Target, a thiamine-binding protein domain-containing protein from Cellvibrionales: MQVTIDVSMYPFDKEFKAPIKKFISKINLHKDLEIETFPTSTVVQGDYWEAMEAIKDTISLCNDPPEKAVYVLKVIPDYEAM

Starting antibody Fv, numbered sequentially along each chain: VH: QVQLVQSGAEVKKPGSSVKVSCKASGGIFRDDRYSWVRQAPGQGLEWMGWILPYLDLTNYAQKFQGRVIITADESSNTAYMELNSLKSEDTAVYYCAKIYHTVNLYTGEVSGNYFDIWGQGTMVTVSS VL: DIVLTQTPLSLPVSLGDQASISCRSSQSLRRRNGDRRRHWYLQKPGQSPKLLIYKASNRASGVPDRFSGSGSGTDFTLKISRVEAEDLGVYFCSQALNPKHFTFGAGTKLELK

Here is the predicted structure of the unmutated complex.
Amino acid sequence: MQVTIDVSMYPFDKEFKAPIKKFISKINLHKDLEIETFPTSTVVQGDYWEAMEAIKDTISLCNDPPEKAVYVLKVIPDYEAM
Amino acid sequence: QVQLVQSGAEVKKPGSSVKVSCKASGGIFRDDRYSWVRQAPGQGLEWMGWILPYLDLTNYAQKFQGRVIITADESSNTAYMELNSLKSEDTAVYYCAKIYHTVNLYTGEVSGNYFDIWGQGTMVTVSS
Amino acid sequence: DIVLTQTPLSLPVSLGDQASISCRSSQSLRRRNGDRRRHWYLQKPGQSPKLLIYKASNRASGVPDRFSGSGSGTDFTLKISRVEAEDLGVYFCSQALNPKHFTFGAGTKLELK
């Protein structure tokens, strides 16, 4: 199943740029996915399982060391945004 | 409504550096990506890199990696391109351009990723 | 590295002629939305480039309907049904690929015979 997932990241820290750049850098290591970054979100498109695993793993990696943040995911099944 | 106004022409010696400015008006500076594209006399267009000011996120063409530094100052709505270790081959008009690249938050549809607004260009001449 | 090959490099025309410019990429962009990454720019003499066609076939604001873009995969075409004096200049095709790089074709100079 193809999926499009819009991921918005909201670090609690006022120094928000570095945590967001870390997420962008790490999610883009997943070469099997189409990934594009916008000012307010990163769009991830590909196989449902692979996309969800990539996001799950990237969030975990970005929280080591712990970085308090909110992630908002909009999941659109059977859809290719890009 | 977005307008890009670049700094004036420069004459430089080989081995020196140049820093070109691009002031944006009429939009929300931090929300757009700004790109630098050069054109040697009588030649085509050559993409150098872009910056997303909101995140201070940059991406450079491989040819310019290590020689180009693209920065942005949100307080002045100005993007900058610095090119180091100049050679005569770097003689060109340097353009800044705004990248149009959007996502629809309801549908997830992505549109754009092209240069919709261009600055007037800055001639940089590298000679002895 | 994507190379965009434009043909011809020079296109002499008379006013009122049809014109056709080709752009071929070295690699296929055969994803469902691959043609959405192909664009055309016009640089008139003494001016900055301006967007002409985006996403292979969509005309930018203010571009007359005598301009049309088409193509998919590796082969893209820009056509002008009736060339006017304001259409003279250099036409560049471009592509924007994930991971967010841009490349241009070498350009096609549309000029009077």
């Amino acid at each position: 199943m193809q999926v499009t997932i819009d991921v918005s990241m909201y670090p609690f820290d006022k120094e928000f740029k570095a945590p967001i750049k870390k997420f962008i850098s790490k999610i883009n290591l997943h070469k099997d996915l189409e990934i594009e970054t916008f000012p307010t979100s990163t769009v991830v498109q590909g196989d449902y399982w692979e996309a969800m695993e990539a996001i799950k793993d990237t969030i975990s990696l970005c929280n080591d060391p712990p970085e308090k943040a909110v992630y908002v995911l909009k999941v659109i099944p059977d859809y290719e945004a890009m | 409504q977005v307008q890009l106004v670049q700094s004036g022409a420069e004459v430089k010696k080989p081995g020196s550096s140049v820093k070109v400015s691009c002031k944006a008006s009429g939009g929300i500076f931090r929300d757009d990506r700004y790109s630098w594209v050069r054109q040697a006399p009588g030649q085509g267009l050559e993409w150098m890199g872009w910056i997303l000011p909101y995140l201070d996120l940059t991406n450079y063409a491989q040819k310019f990696q290590g020689r180009v530094i693209i920065t942005a100052d949100e307080s002045s709505n100005t993007a900058y391109m610095e090119l180091n270790s100049l050679k005569s081959e770097d003689t060109a008009v340097y353009y800044c351009a705004k990248i149009y690249h959007t996502v629809n938050l309801y549908t997830g549809e992505v549109s754009g990723n092209y240069f919709d607004i261009w600055g007037q260009g800055t001639m940089v001449t590298v000679s002895s | 590295d994507i190379v965009l090959t434009q043909t011809p490099l020079s296109l002499p025309v008379s006013l009122g002629d049809q014109a056709s410019i080709s752009c071929r990429s070295s690699q296929s962009l055969r994803r469902r939305n691959g043609d959405r990454r192909r664009h055309w720019y016009l640089q008139k003499p003494g001016q900055s480039p301006k967007l002409l066609i985006y996403k292979a076939s969509n005309r930018a604001s203010g571009v007359p309907d005598r301009f049309s873009g088409s193509g998919s995969g590796t082969d893209f075409t820009l056509k002008i049904s009736r060339v006017e004096a304001e259409d003279l200049g250099v036409y560049f095709c471009s592509q924007a690929l994930n991971p967010k790089h841009f490349t241009f074709g070498a350009g096609t100079k549309l000029e009077l015979k």

All structures and effects on binding were computed, and none has been tested experimentally.

## Variant 1: VH 55

Relative to the starting design, L to V at VH position 55 made the predicted interaction neither stronger nor weaker. Both side chains rested against target I20, so this CDR-H2 contact apparently tolerated a shorter aliphatic group. The starting design remained the current lead.

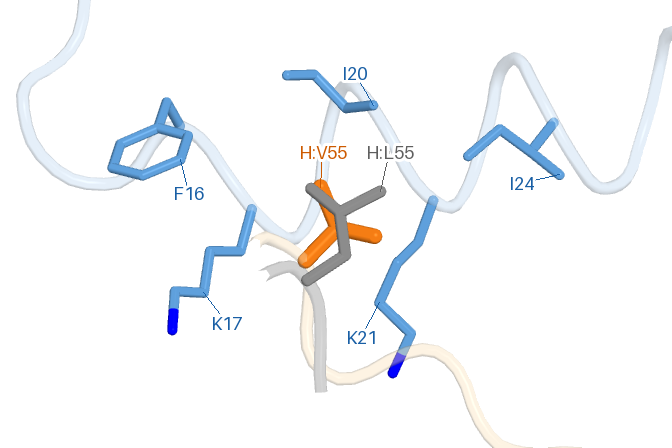
VH L to V at position 55 near target I20 and K21, with the old side chain gray, the new one orange and target residues blue. Throughout, dashed lines are the polar contacts of just the one model drawn; some don't hold up in repeat predictions, and the text doesn't count them.

## Variant 2: VH 52

The variant with L to I at VH position 52 was expected to bind about as well as the current lead. Isoleucine kept leucine's contact between CDR-H2 and target P39, a reasonable result for an equally hydrophobic isomer. Leucine was retained.

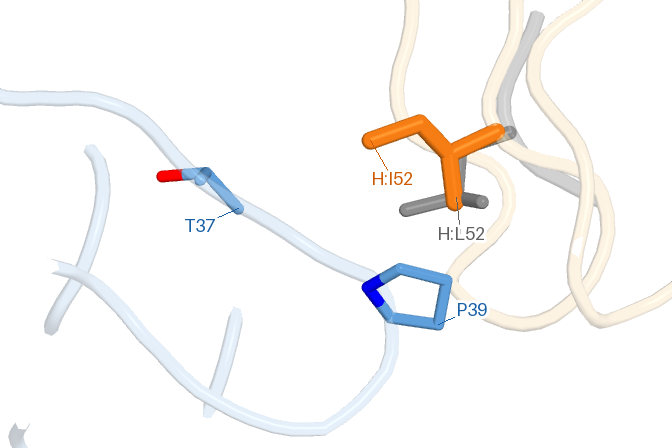
VH L to I at position 52, with target T37 and P39.

## Variant 3: VH 52

With L to D at VH position 52, predicted binding was weaker than for the current lead. Aspartate only grazed target P39, and the salt bridge from framework VH E74 to target K17 also disappeared. A short, charged side chain was probably a poor partner for the nonpolar proline ring, and it was not kept.

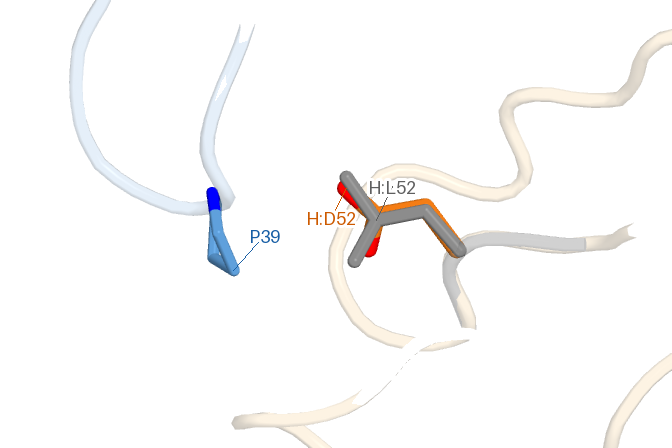
VH L to D at position 52, with target P39.

## Variant 4: VH 55, VL 32 and 33

For L to R at VH position 55, R to G at VL position 32 and N to S at VL position 33, modeling indicated severely impaired binding. In the current lead, VH L55 lay against target I20, VL R32 paired with target E80, and VL N33 hydrogen-bonded to the backbone of target M82. The variant could not be placed reliably, so its contacts offered no explanation, and it was dropped.

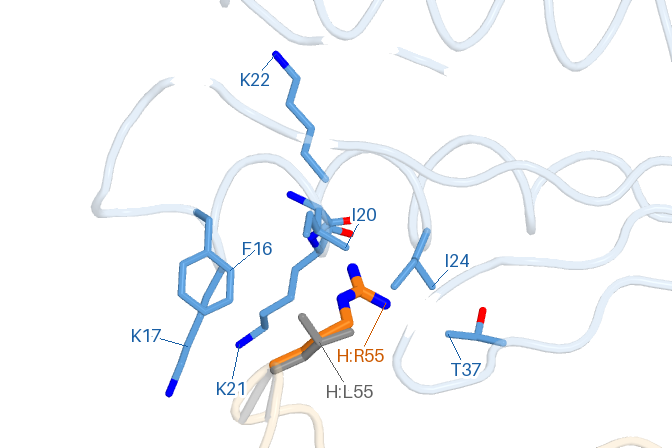
VH L to R at position 55, superposed on the earlier design's pose, near target K17, I20 and K21.

## Variant 5: VH 52 and 108, VL 98

Combining L to F at VH position 52, G to D at VH position 108 and N to V at VL position 98 moved predicted binding downward. VH F52 reached target F38 as well as P39, VL V98 met target E34, and VH D108 found no steady partner.

Elsewhere, target E36 exchanged its salt bridge with VL R37 for one with VH R33, VH Y54 left target P39, and the VH L105 backbone lost its hydrogen bond to target K74. The losses may have outweighed the gains, and none of the mutations was kept.

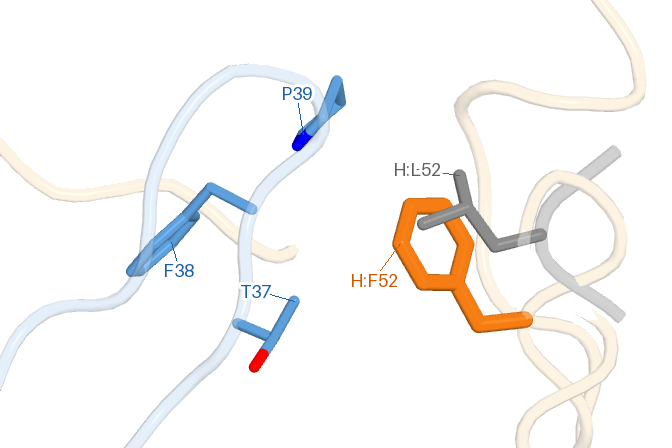
VH L to F at position 52, with target F38 and P39.

## Variant 6: VH 101

The prediction for H to N at VH position 101 was that it bound worse than the current lead. In CDR-H3, histidine had hydrogen-bonded to target E36 while lying against both E36 and F38. Asparagine preserved the bond and the F38 contact but lost the packing against E36, suggesting that the ring's surface mattered too. Histidine stayed.

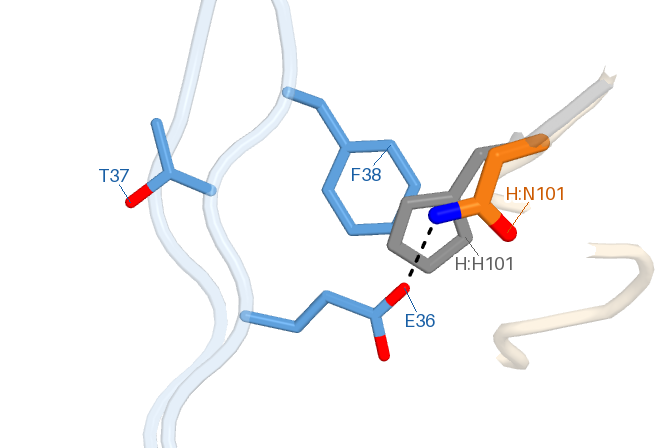
VH H to N at position 101, with target E36 and F38.

## Variant 7: VH 54

Compared with the current lead, Y to K at VH position 54 strengthened the modeled interaction. Tyrosine had covered target F16 and P39. Lysine gave up F16 but stayed against P39 and hydrogen-bonded to its backbone, while VH L57 settled against target K21. A flexible chain ending in a donor may have suited this loop, offering both packing and a polar bond. This variant became the current lead.

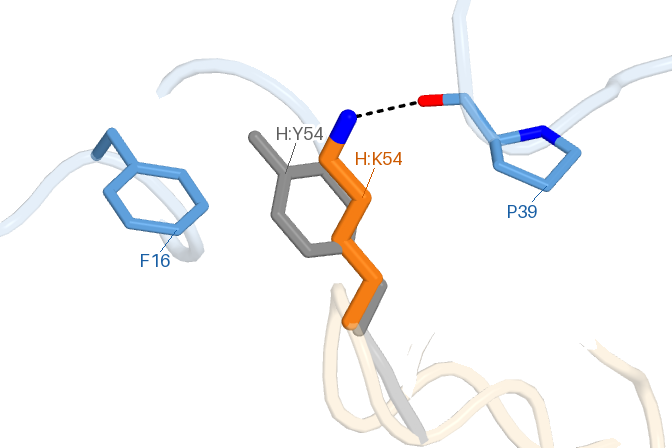
VH Y to K at position 54, with target F16 and P39.

## Variant 8: VH 55, 57 and 107

The variant with L to E at VH positions 55 and 57 and T to M at VH position 107 was expected to bind far less tightly than the current lead. The leucines had contacted target I20 and K21, whereas the threonine only brushed target I76 and Y79. Losing hydrophobic packing was a plausible cost, but no trustworthy complex emerged to confirm it. All three were discarded.

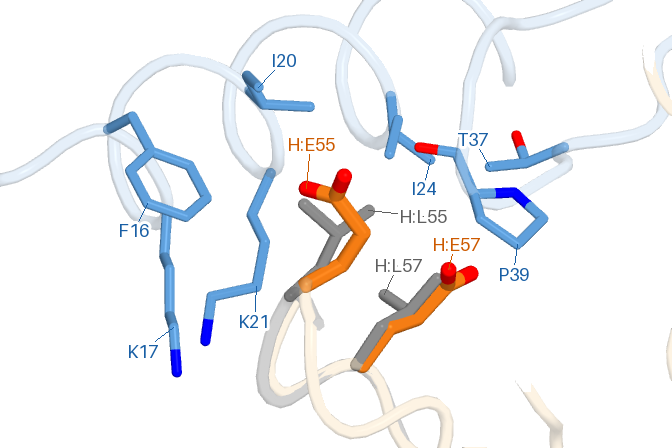
VH L to E at positions 55 and 57, overlaid on the earlier design's pose, near target I20 and K21.

## Variant 9: VH 52, 56 and 106

With L to F at position 52, D to G at position 56 and Y to K at position 106, all in VH, computed binding was much weaker than for the current lead. VH F52 again added target F38, VH G56 kept the backbone bond to target K21, and neither residue at VH 106 engaged the target steadily.

VH K54 lost its packing against target P39, as tyrosine had in variant 5, so phenylalanine may have crowded its neighbor. The contacts hardly explained so large a drop, and the variant was set aside.

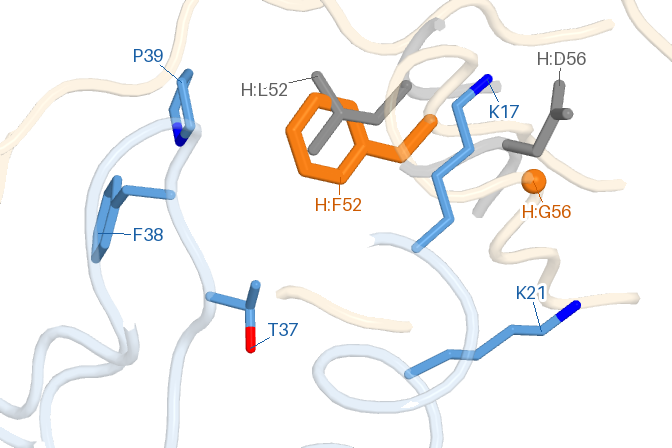
VH L to F at position 52 and D to G at position 56, with target K21, F38 and P39.

## Variant 10: VH 108, VL 32 and 38

For G to A at VH position 108, R to G at VL position 32 and R to L at VL position 38, modeling indicated improved binding. VH A108 packed against target D6, where glycine had only skimmed the surface. VL G32 traded arginine's salt bridge with target E80 for a main-chain hydrogen bond with target M82, and VL 38 had no stable contact either way. A closer fit of small residues may have helped, though no mutation was isolated. All three entered the current lead.

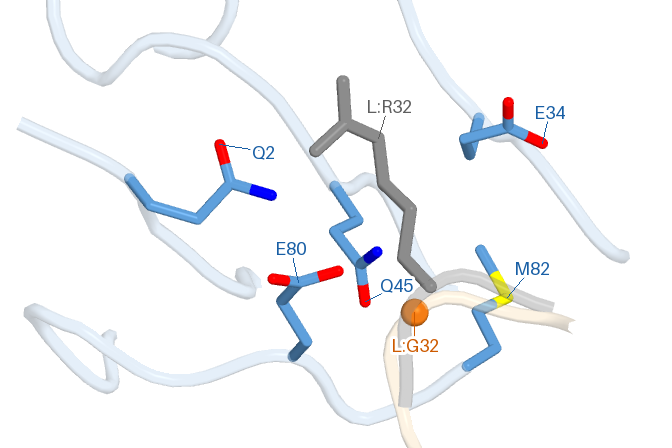
VL R to G at position 32, with target E34, E80 and M82.

## Variant 11: VH 101 and 108, VL 32

Together, H to R at VH position 101, A to G at VH position 108 and G to R at VL position 32 sent predicted binding sharply downward. VH R101 formed a salt bridge with target E36, and VL R32 with target E34 and E80. However, VH 108 no longer leaned on target D6, nor VH L57 on target K21. Added charge pairs, which carry a desolvation cost, apparently could not make up for that packing. The current lead stood.

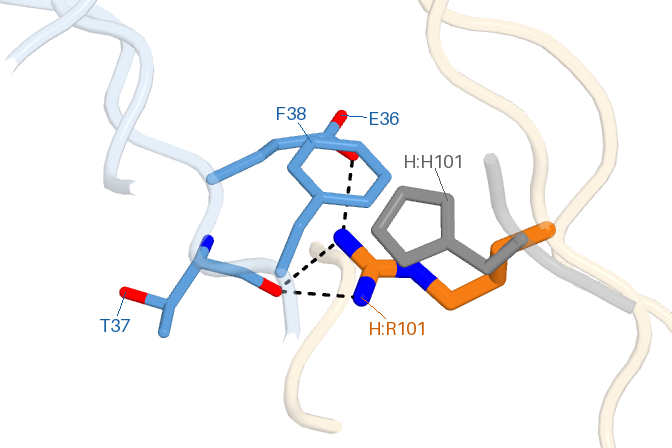
VH H to R at position 101, with target E36, T37 and F38.

## Variant 12: VH 103 and 111, VL 101

As for V to R at VH position 103, S to D at VH position 111 and H to L at VL position 101, the combination was predicted to bind better. VH V103 had touched only target F38. Arginine kept that contact and added target V43, a salt bridge to D6 and hydrogen bonds to T40 and S41, although VH K54 lost its bond to target P39.

The other two positions had no steady contact before or after, making arginine the likeliest contributor, though it was not tested alone. All three were carried into the current lead.

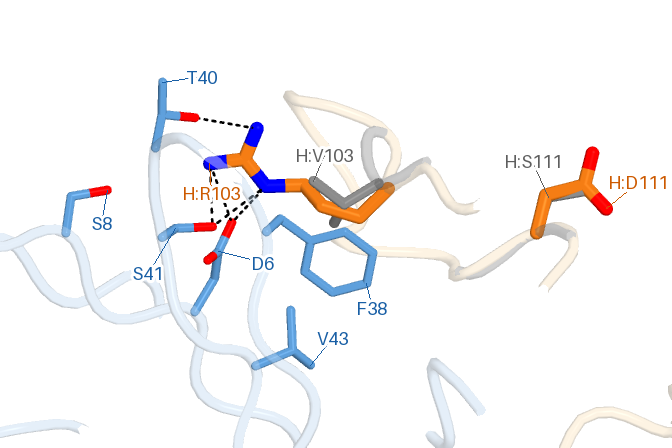
VH V to R at position 103 and S to D at position 111, with target D6, F38, T40, S41 and V43.

## Variant 13: VH 55 and 102, VL 100

Relative to the current lead, L to R at VH position 55, T to R at VH position 102 and K to D at VL position 100 made the predicted interaction far weaker. Previously, VH L55 sat against target I20, VH T102 grazed target F38, and VL K100 hydrogen-bonded to target N28. The rejected variant had no dependable binding geometry, leaving the cause open, but it shared a charged VH 55 with variants 4 and 8.

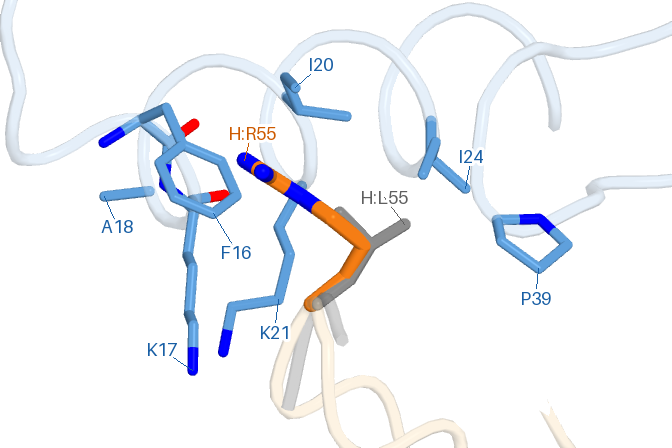
VH L to R at position 55, placed on the earlier design's pose, near target K17, I20 and K21.

## Variant 14: VH 103

The variant with R to F at VH position 103 was expected to bind less tightly than the current lead. The ring contacted target D6, F38 and V43 without arginine's polar bonds. Nearby, VH L105 lost its backbone bond to target K74, and VH A108 shifted from target D6 to Y79. A rigid ring beside a carboxylate may have unsettled CDR-H3, and arginine stayed.

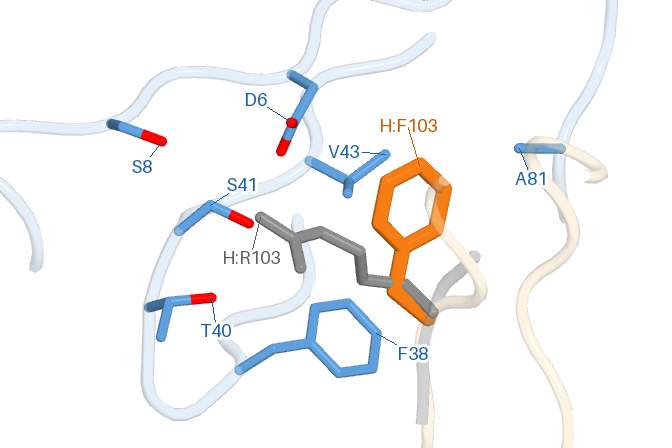
VH R to F at position 103, with target D6, F38 and V43.

## Variant 15: VL 33

With N to G at VL position 33, modeled binding was about the same as for the current lead. Asparagine had lain against target A81 and M82 and bonded to the A81 backbone. Glycine instead took over the main-chain bond to target M82 from VL G32, which now bonded to target E34. CDR-L1 seemed to compensate by rearranging, and the mutation was not adopted.

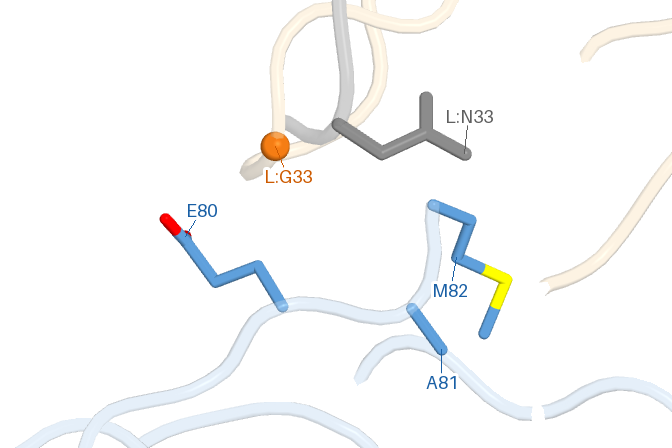
VL N to G at position 33, with target E80, A81 and M82.

## Variant 16: VH 33, 54 and 103

For R to K at VH positions 33 and 103 with K to Y at VH position 54, modeling indicated essentially unaltered binding. VH K103 retained most of arginine's contacts, including the salt bridge to target D6, but lost target T40 and approached the like-charged target K74. VH 33 lost its bond to the target T37 backbone, while VH Y54 regained target F16 and VH D56 paired with target K21. These changes may have canceled out, and the current lead was kept.

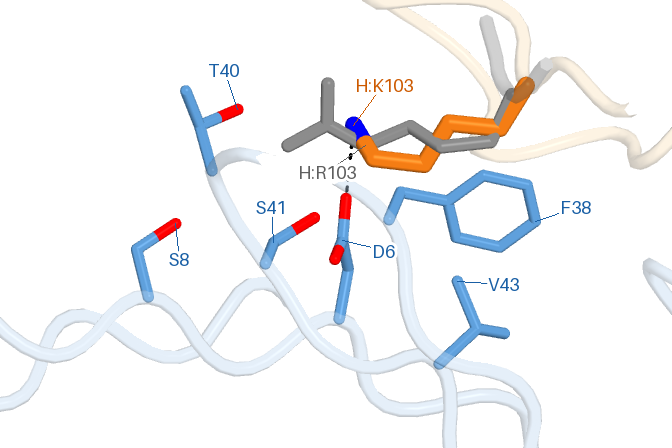
VH R to K at position 103, with target D6, F38, S41 and V43.

## Variant 17: VH 103

R to M at VH position 103 moved predicted binding in neither direction. Methionine lay along target F38 and V43 but made none of arginine's bonds to target D6, T40 or S41. This suggested that a long, flexible chain supplied much of what the site needed, even without charge. Arginine was retained.

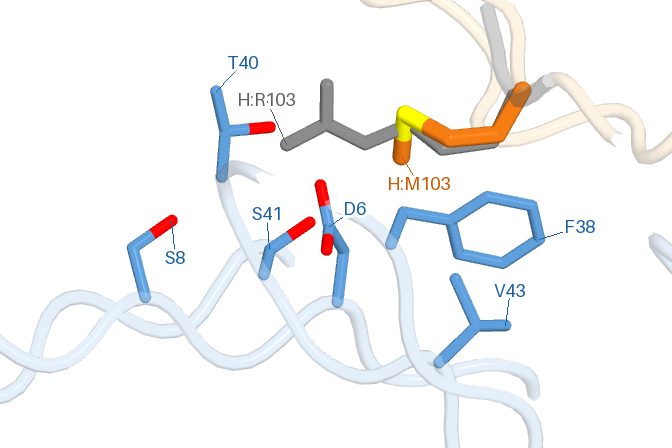
VH R to M at position 103, with target D6, F38 and V43.

## Variant 18: VH 103, VL 32 and 99

The prediction for R to I at VH position 103, G to R at VL position 32 and P to T at VL position 99 was that the variant bound worse. Like methionine, VH I103 kept only target F38 and V43. VL R32 regained its salt bridge to target E80, while VL T99 largely lost proline's contact with target E36. Either that loss or isoleucine's shorter, branched shape might have contributed, but the three effects could not be separated, and none of the mutations was kept.

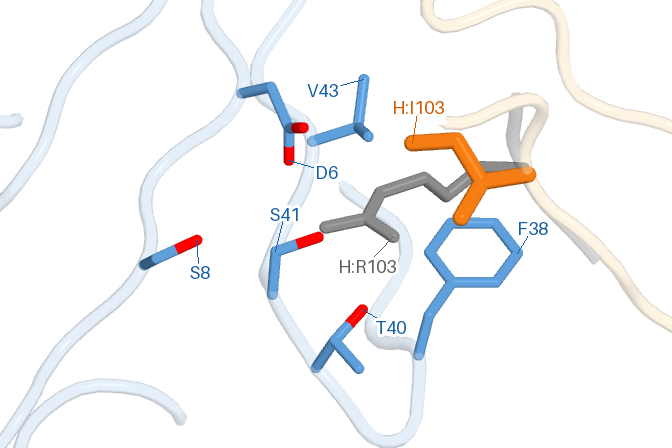
VH R to I at position 103, with target D6, F38 and V43.

## The resulting design and the target's preferences

Variant 12 was the best overall and was predicted to bind far better than the starting design. In VH it carried Y to K at position 54, V to R at 103, G to A at 108 and S to D at 111. In VL it carried R to G at position 32, R to L at 38 and H to L at 101.

Final sequence: VH: QVQLVQSGAEVKKPGSSVKVSCKASGGIFRDDRYSWVRQAPGQGLEWMGWILPKLDLTNYAQKFQGRVIITADESSNTAYMELNSLKSEDTAVYYCAKIYHTRNLYTAEVDGNYFDIWGQGTMVTVSS VL: DIVLTQTPLSLPVSLGDQASISCRSSQSLRRGNGDRRLHWYLQKPGQSPKLLIYKASNRASGVPDRFSGSGSGTDFTLKISRVEAEDLGVYFCSQALNPKLFTFGAGTKLELK

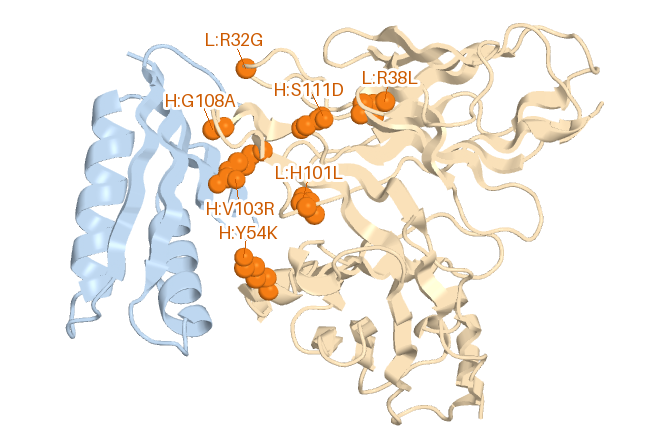
The final complex, with the target pale blue, the binder pale orange and side chains that differ from the start as orange spheres.

The predictions favored a CDR-H3 gathered around target F38, using VH H101, VH V110 and a long, flexible side chain at VH 103, where arginine and methionine served comparably. In CDR-H2, they favored aliphatic residues at VH 52 and 55 against target P39 and I20. Lysine at VH 54 also helped, although its hydrogen bond did not persist.

Alanine at VH 108 and glycine at VL 32 were favored as part of one combination, fitting against target D6 and the M82 backbone. VL R31 and R37 supplied positive charge for the acidic patch at target E34 and E36, though neither was varied.

The predictions disfavored aspartate at VH 52, asparagine at VH 101 and phenylalanine at VH 103. Less certainly, because they appeared only alongside other mutations, they also disfavored charge at VH 55, phenylalanine at VH 52 and arginine at VH 101. Overall, they appeared to reward well-fitted packing more consistently than additional salt bridges.